Antibody Substitutions Against a Bartonella MarR-Family Regulator

A polar protein surface is already well served by water, so a binder must repay each group it buries with a suitable partner. That is the problem posed by this site on a MarR-family DNA-binding transcriptional regulator from Bartonella, where charged and neutral side chains mingle across helices, strands and loops. All structures and outcomes here are computed, and none is confirmed by experiment.

Target sequence: MKQEDEKPDELQNPIGSLFGYRLRRISADDMAYLGRSLTTLDISTVAASVLMMIHANHGATQSEVGHCLGIKRANMAPITTHLEEKGWIKKTPLNGRSCGLEVTDAGNSLCTRILLEMKKTDAMILRNLTDEEKRIFDQLINKIIH

Starting antibody Fv: VH: QVQLQESGPGLVKPSETLSLTCTVSGFSITRYYWHWVRQAPGKGLEWLGVIEVDGDTEYNTPFTSRLTISVDTSKNQFSLKLSSVTAADTAVYYCARSEDSELWHWGQGTLVTVSS VL: EIVLTQSPDFQSVTPKEKVTITCRASQSVGSYLHWYQQKPDQSPKLLIKHASTLESGIPSRFSGSGSGTDFTLTINSLEAEDAATYYCQQGWSSPWTFGQGTKLEIK

A model of the two together, with the target as the first chain:
Amino acid sequence: MKQEDEKPDELQNPIGSLFGYRLRRISADDMAYLGRSLTTLDISTVAASVLMMIHANHGATQSEVGHCLGIKRANMAPITTHLEEKGWIKKTPLNGRSCGLEVTDAGNSLCTRILLEMKKTDAMILRNLTDEEKRIFDQLINKIIH
Amino acid sequence: QVQLQESGPGLVKPSETLSLTCTVSGFSITRYYWHWVRQAPGKGLEWLGVIEVDGDTEYNTPFTSRLTISVDTSKNQFSLKLSSVTAADTAVYYCARSEDSELWHWGQGTLVTVSS
Amino acid sequence: EIVLTQSPDFQSVTPKEKVTITCRASQSVGSYLHWYQQKPDQSPKLLIKHASTLESGIPSRFSGSGSGTDFTLTINSLEAEDAATYYCQQGWSSPWTFGQGTKLEIK
């Protein structure tokens, strides 16, 4: 197959210098790396985040976890059902409320391993930064988010 | 202690807009999910829609073009507007609260009749 | 949209008998299936949440079972006050839907 004579040998990326594009690329790489790491634990990145939230917030309801993570209501039911089917969480009835979510012993062990993989992912994404640059980057991220 | 109370006109003319308000007492409306459900006389329950804590709404498919659910946090109220009503919209209208997937607090309901 | 089909539509029962009402979903709803009781001129009242969890204040003669597509509400020893219409509801996916209702009458 032949390239057309009228086109450049390589594609130019007209949005490549924009911060929004670069942030999307960094986020995509982070999610791809973490997703592959968590495959060894048989859990998706979204489900892992939900499990970690329940671990830190014993008795939180499905809606409380969803709101904190920015997960739409329609997506929470499949996620918590999957975690329950895997034996990682259980639902405890609450008076005057839905159910509180709790991590099982198996779920607790998995949270420890998930946190390790998340830390490894951070280390990989930030591998070309010095400790001082990581500190500055954290400060800049906080300024942008707030 | 949570109480939900529907209010609004009981009679609405065809082609006009049905407007109802649910006043919530005993709890802040800034949490949970807030629903409208209706029941035509002698018929079953029909879910109309929900407003989420972030302000997002979901509407049952037949109502997507006519239904608006909104929230007023300063008054601890949420509201229903259903435009272009017909006799088929005559029903008891309930407001309700959910946290997850069940509706465990319901208002008393208010009958709205669509008639000339 | 998930269709919930209740059976039976209507049942006339003798006090103290066991009553069984079924709800079949057109696709799986996991455990996100709930049961309501509605007496004449009243709002629906939640009986059973998440297929099998009895709501606080509901008599123990009520129970629920099932998961996925097939669910059952049981009244183990019917009382006169249980004459009502019963609805199942799924909260698995939007739009939320109700079964058509099952009306129980006392003989």

Numbering runs sequentially along each chain. Each candidate is compared with the parent, the best design so far. Binder residues are marked heavy-chain or light-chain, and CDRs are the antibody's binding loops.

Q: Is predicted binding worse or better with heavy-chain E99V and light-chain W92M?

A: Worse. CDR-H3 trades an acid for a branched hydrocarbon, and CDR-L3 trades an aromatic ring for a flexible chain. Neither the start nor this candidate has a reliable placement on the target, so contacts cannot explain the result.

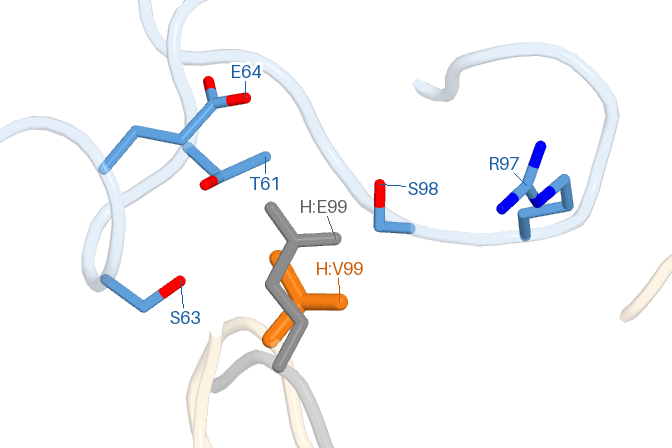
Heavy-chain E99V, with the old side chain gray, the new one orange, and target T61, S63, E64, R97 and S98 blue. Dashes in these pictures mark polar contacts in a single prediction; the text counts only contacts that most of the models share.

Q: Any predicted binding penalty from heavy-chain E99Y?

A: Yes, a penalty. The binding geometry remains uncertain, but this lone substitution suggests that a bulky neutral ring is a poor stand-in for the CDR-H3 glutamate.

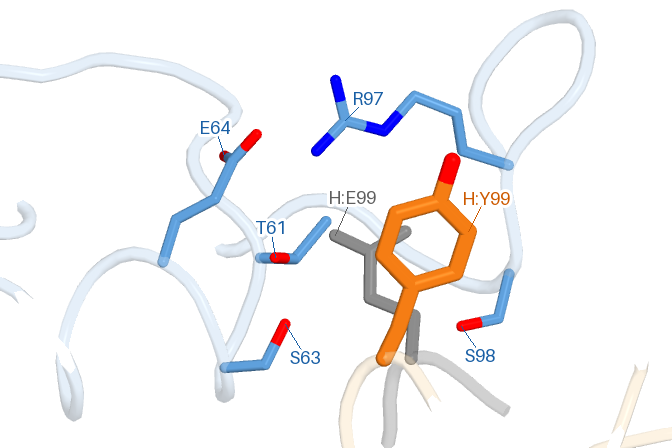
Heavy-chain E99Y with target T61, S63, E64, R97 and S98.

Q: Gain, loss or no change in modelled binding from heavy-chain D100L?

A: Loss. Leucine roughly keeps the branched shape of this CDR-H3 aspartate but lacks its charge and hydrogen bonding. Those may matter, although there is no dependable structure to show how.

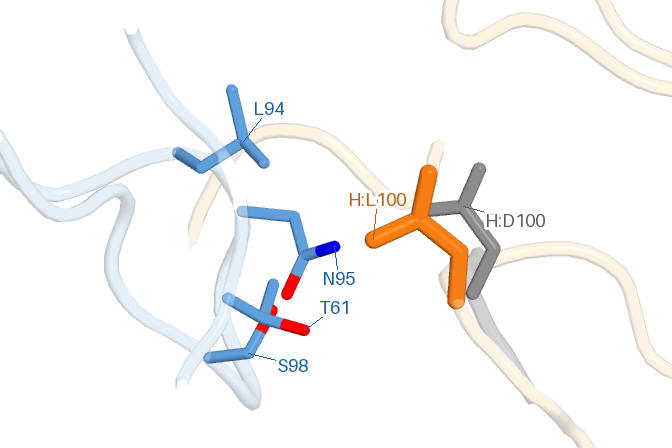
Heavy-chain D100L, with the old binder laid onto the new pose, near target T61, L94, N95 and S98.

Q: Is computed binding lower or higher after heavy-chain Y33F?

A: Neither; essentially the same, and the parent stays. CDR-H1 keeps its ring and loses a hydroxyl, which seems dispensable in a design whose placement is still unsettled.

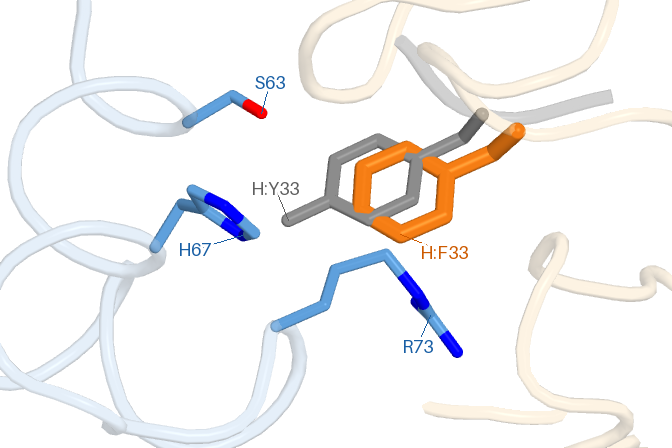
Heavy-chain Y33F with target S63, H67 and R73.

Q: Is binding expected to be worse or better with light-chain Y32F?

A: Worse. Removing the same hydroxyl in CDR-L1 has a cost. A polar group may be useful here, though the modelled complex is too uncertain to identify its partner.

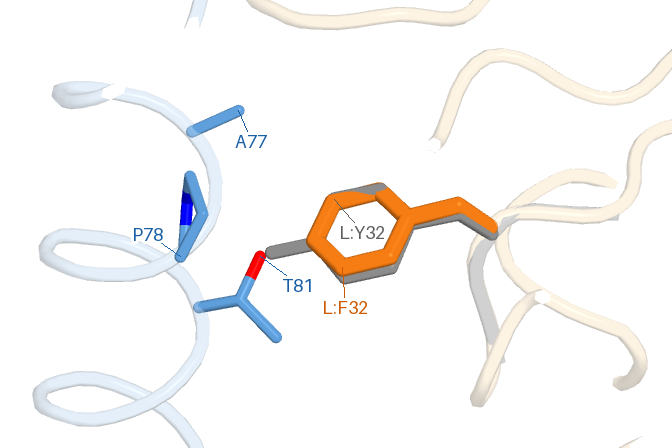
Light-chain Y32F, with the old binder laid onto the new pose, near target A77, P78 and T81.

Q: Do heavy-chain E99M and light-chain T53P carry a predicted binding penalty?

A: Yes, they do. Methionine removes a charge from CDR-H3, and proline constrains the CDR-L2 backbone. Either could be responsible, and no trustworthy contacts are available to help.

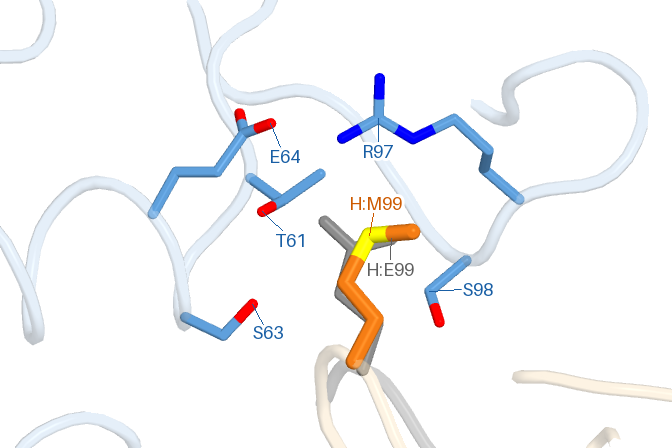
Heavy-chain E99M with target T61, S63, E64, R97 and S98.

Q: Gain, loss or no change in computed binding from light-chain Y32V?

A: Loss, so the start remains the parent. Valine removes both ring and hydroxyl from this CDR-L1 position. The geometry is again unresolved, but both nonpolar replacements fare worse than tyrosine.

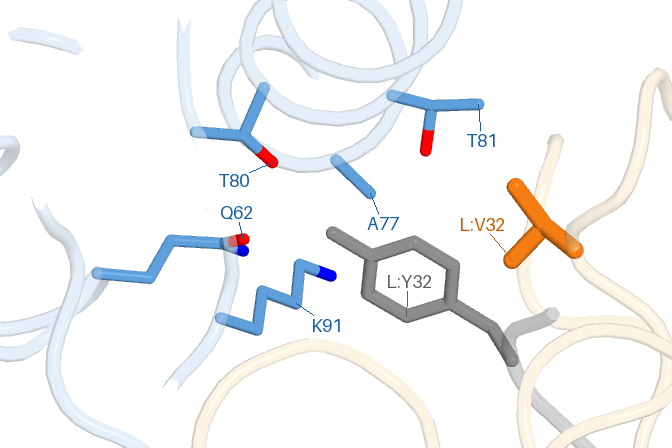
Light-chain Y32V with target Q62, A77, T80, T81 and K91.

Q: Is predicted binding lower or higher after heavy-chain V53W and light-chain W92Y?

A: Far higher, and this candidate becomes the parent. The antibody now has a credible placement. In CDR-L3, light-chain Y92 rests against target A77, P78 and T81, a helical patch whose small side chains offer a ring some nonpolar surface. In CDR-H2, heavy-chain W53 only grazes target H67. The substitutions arrive together, so neither can take sole credit.

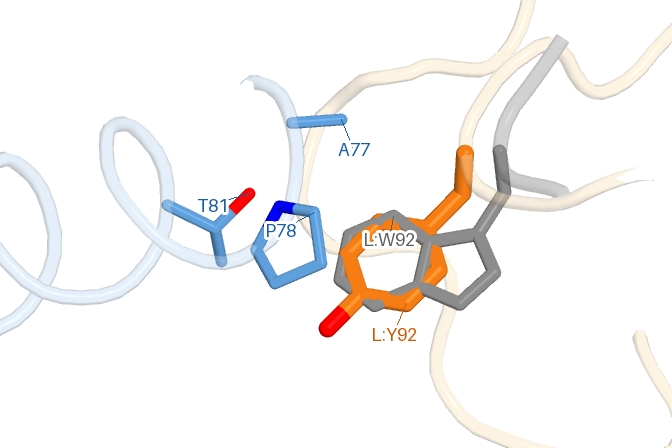
Light-chain W92Y with target A77, P78 and T81.

Q: Is modelled binding worse or better with heavy-chain D100H?

A: Far worse. In the parent, this CDR-H3 aspartate hydrogen-bonds to the backbone of target Q62 and S63 and to the side chains of target S63 and S98. With histidine, the complex loses its reliable placement. A larger, mostly neutral ring probably cannot replace a compact carboxylate among so many hydrogen-bond donors.

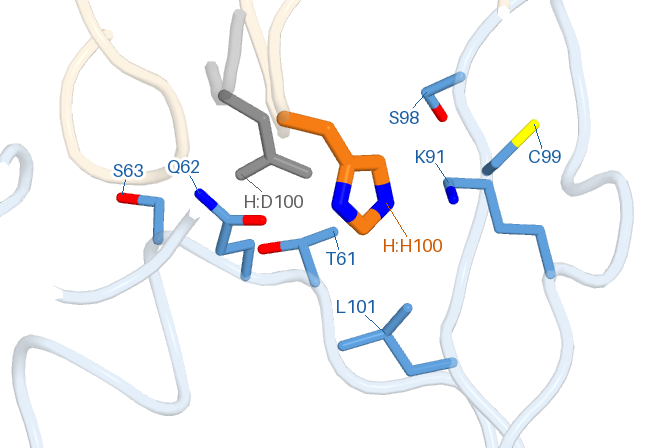
Heavy-chain D100H with target T61, Q62, S63, K91, S98, C99 and L101.

Q: Any predicted binding penalty from light-chain W96D?

A: None; it's a bonus, and the substitution is carried forward. The CDR-L3 tryptophan hardly meets target R73, whereas aspartate forms a salt bridge with it. That charge pairing is the likely reason, although other contacts also change. Heavy-chain V50 now lies against target R73, and heavy-chain E52 and E58 gain hydrogen bonds to target H67 and the A74 backbone, respectively. Some contacts with target K91, R97 and S98 are lost.

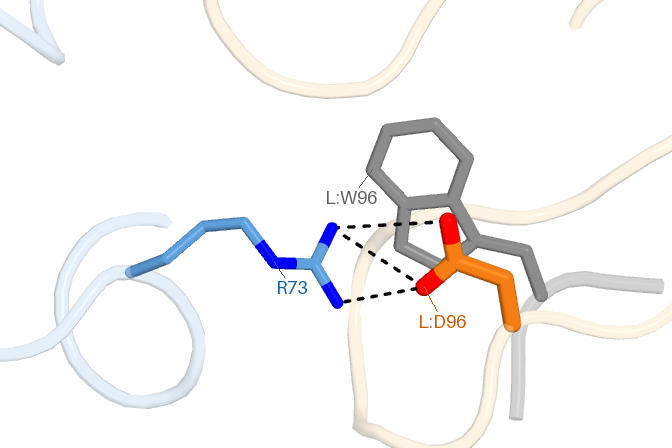
Light-chain W96D with target R73.

Q: Gain, loss or no change in expected binding from heavy-chain Y32G and light-chain Y32N?

A: Gain, and both pass into the new parent. In CDR-H1, tyrosine only brushes target R97, and glycine only brushes target S63. In CDR-L1, tyrosine hydrogen-bonds to target Q62, T80 and K91, while the smaller but still polar asparagine bonds to target T81.

The antibody also shifts. Heavy-chain W53 takes over hydrogen bonding to target H67 from heavy-chain E52, which turns to the target R73 backbone. Heavy-chain D56 trades its salt bridge with target K72 for packing. Removing the rings may let the loops settle better, but their separate effects are unknown.

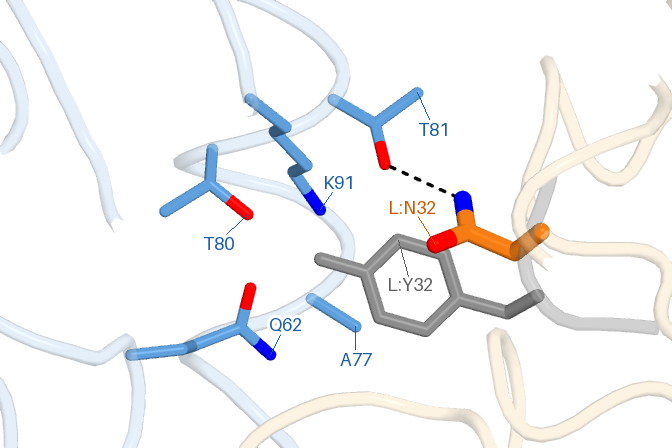
Light-chain Y32N with target Q62, A77, T80, T81 and K91.

Q: Is computed binding lower or higher after heavy-chain D100I?

A: Lower. In the current parent, the aspartate lies against target Q62 and forms a salt bridge with target K91. Isoleucine touches both and reaches target C99 and L101 as well, but the added packing apparently does not repay the lost charge pair.

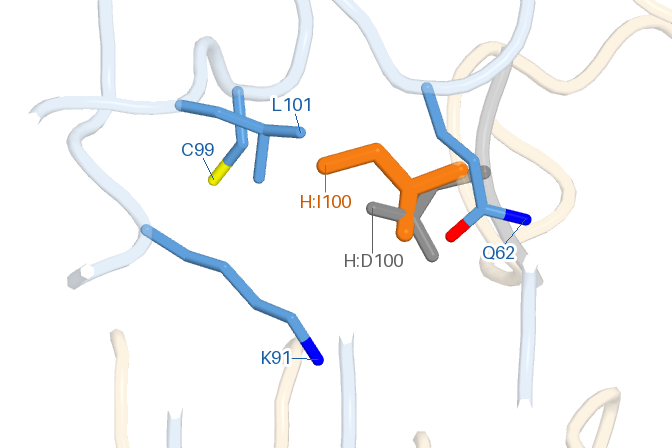
Heavy-chain D100I with target Q62, K91, C99 and L101.

Q: Is predicted binding worse or better with light-chain K49T/G91R?

A: Far worse. The framework lysine presses against target P93 and hydrogen-bonds to the target S98 backbone, while the shorter threonine makes no lasting contact. In CDR-L3, glycine skims target R73 and A77, but arginine puts a positive charge right against R73. Heavy-chain V50 and E52 also lose their contacts with that target residue. Both repulsion and the missing lysine could contribute.

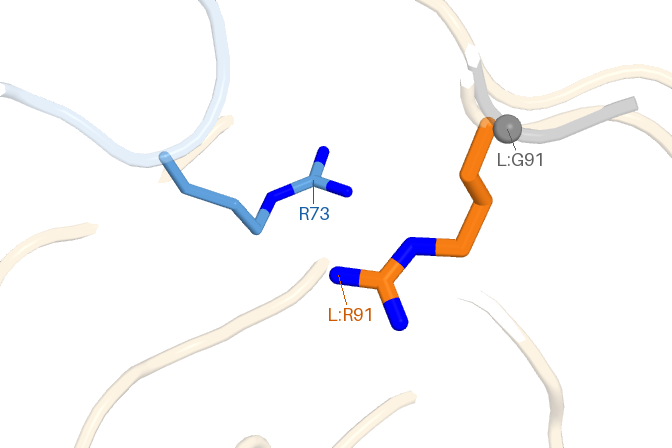
Light-chain G91R with target R73.

Q: Any modelled binding penalty from heavy-chain Y33K?

A: Yes, a large one. The CDR-H1 tyrosine sits against target S63 and R73, and with lysine the antibody can no longer be placed reliably. Lysine removes the flat ring and may bring a like charge near target R73. The earlier tolerance of phenylalanine hints that the ring matters more than its hydroxyl.

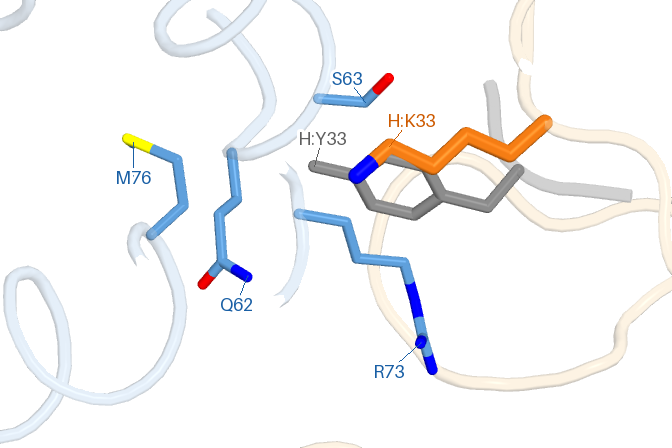
Heavy-chain Y33K with target Q62, S63, R73 and M76.

Q: Gain, loss or no change in predicted binding from heavy-chain D56I/D100W?

A: A large loss. In CDR-H2, isoleucine contacts target K72 as aspartate does, but without the complementary charge. In CDR-H3, tryptophan spreads over target Q62, T80, K91 and L101 and gives up the salt bridge. Hydrogen bonds to target S98 disappear elsewhere, although heavy-chain E99 gains others to target T61 and S63. The blame cannot be divided, but the result fits the other losses at heavy-chain position 100.

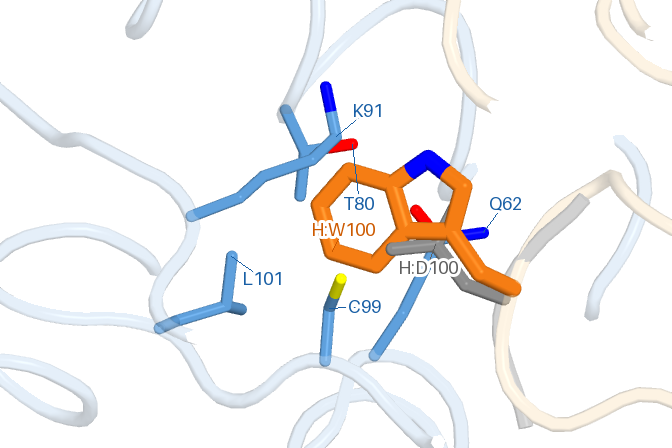
Heavy-chain D100W with target Q62, T80, K91, C99 and L101.

The best design overall carries heavy-chain Y32G/V53W and light-chain Y32N/W92Y/W96D. It has a confidently modelled interface and is predicted to bind far better than the start.

Final antibody Fv: VH: QVQLQESGPGLVKPSETLSLTCTVSGFSITRGYWHWVRQAPGKGLEWLGVIEWDGDTEYNTPFTSRLTISVDTSKNQFSLKLSSVTAADTAVYYCARSEDSELWHWGQGTLVTVSS VL: EIVLTQSPDFQSVTPKEKVTITCRASQSVGSNLHWYQQKPDQSPKLLIKHASTLESGIPSRFSGSGSGTDFTLTINSLEAEDAATYYCQQGYSSPDTFGQGTKLEIK

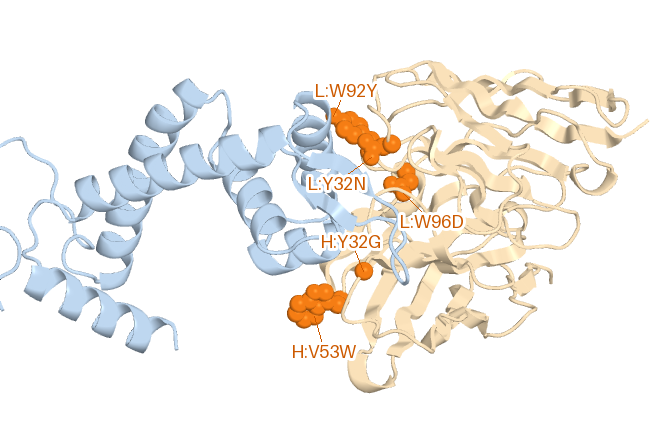
The whole final complex, with the target pale blue, the binder pale orange, and side chains that differ from the start as orange spheres.

The predictions favor acids facing the target's basic residues. Light-chain D96 and heavy-chain E58 pair with target R73, heavy-chain D54 with target K72, and heavy-chain D100 with target K91. Aromatic side chains supply packing around these pairs: heavy-chain Y33 against target S63 and R73, heavy-chain W53 against target H67, heavy-chain W104 along the target loop from G96 to S98, and light-chain Y92 on target A77, P78 and T81.

They also favor keeping heavy-chain E99 and light-chain K49, which reach the target S98 backbone, and a small polar asparagine at light-chain position 32 together with glycine at heavy-chain position 32. They weigh against adding positive charge near target R73, making light-chain position 32 nonpolar, and trading either heavy-chain E99 or D100 for hydrophobic or aromatic bulk, even when the replacement touches more of the target.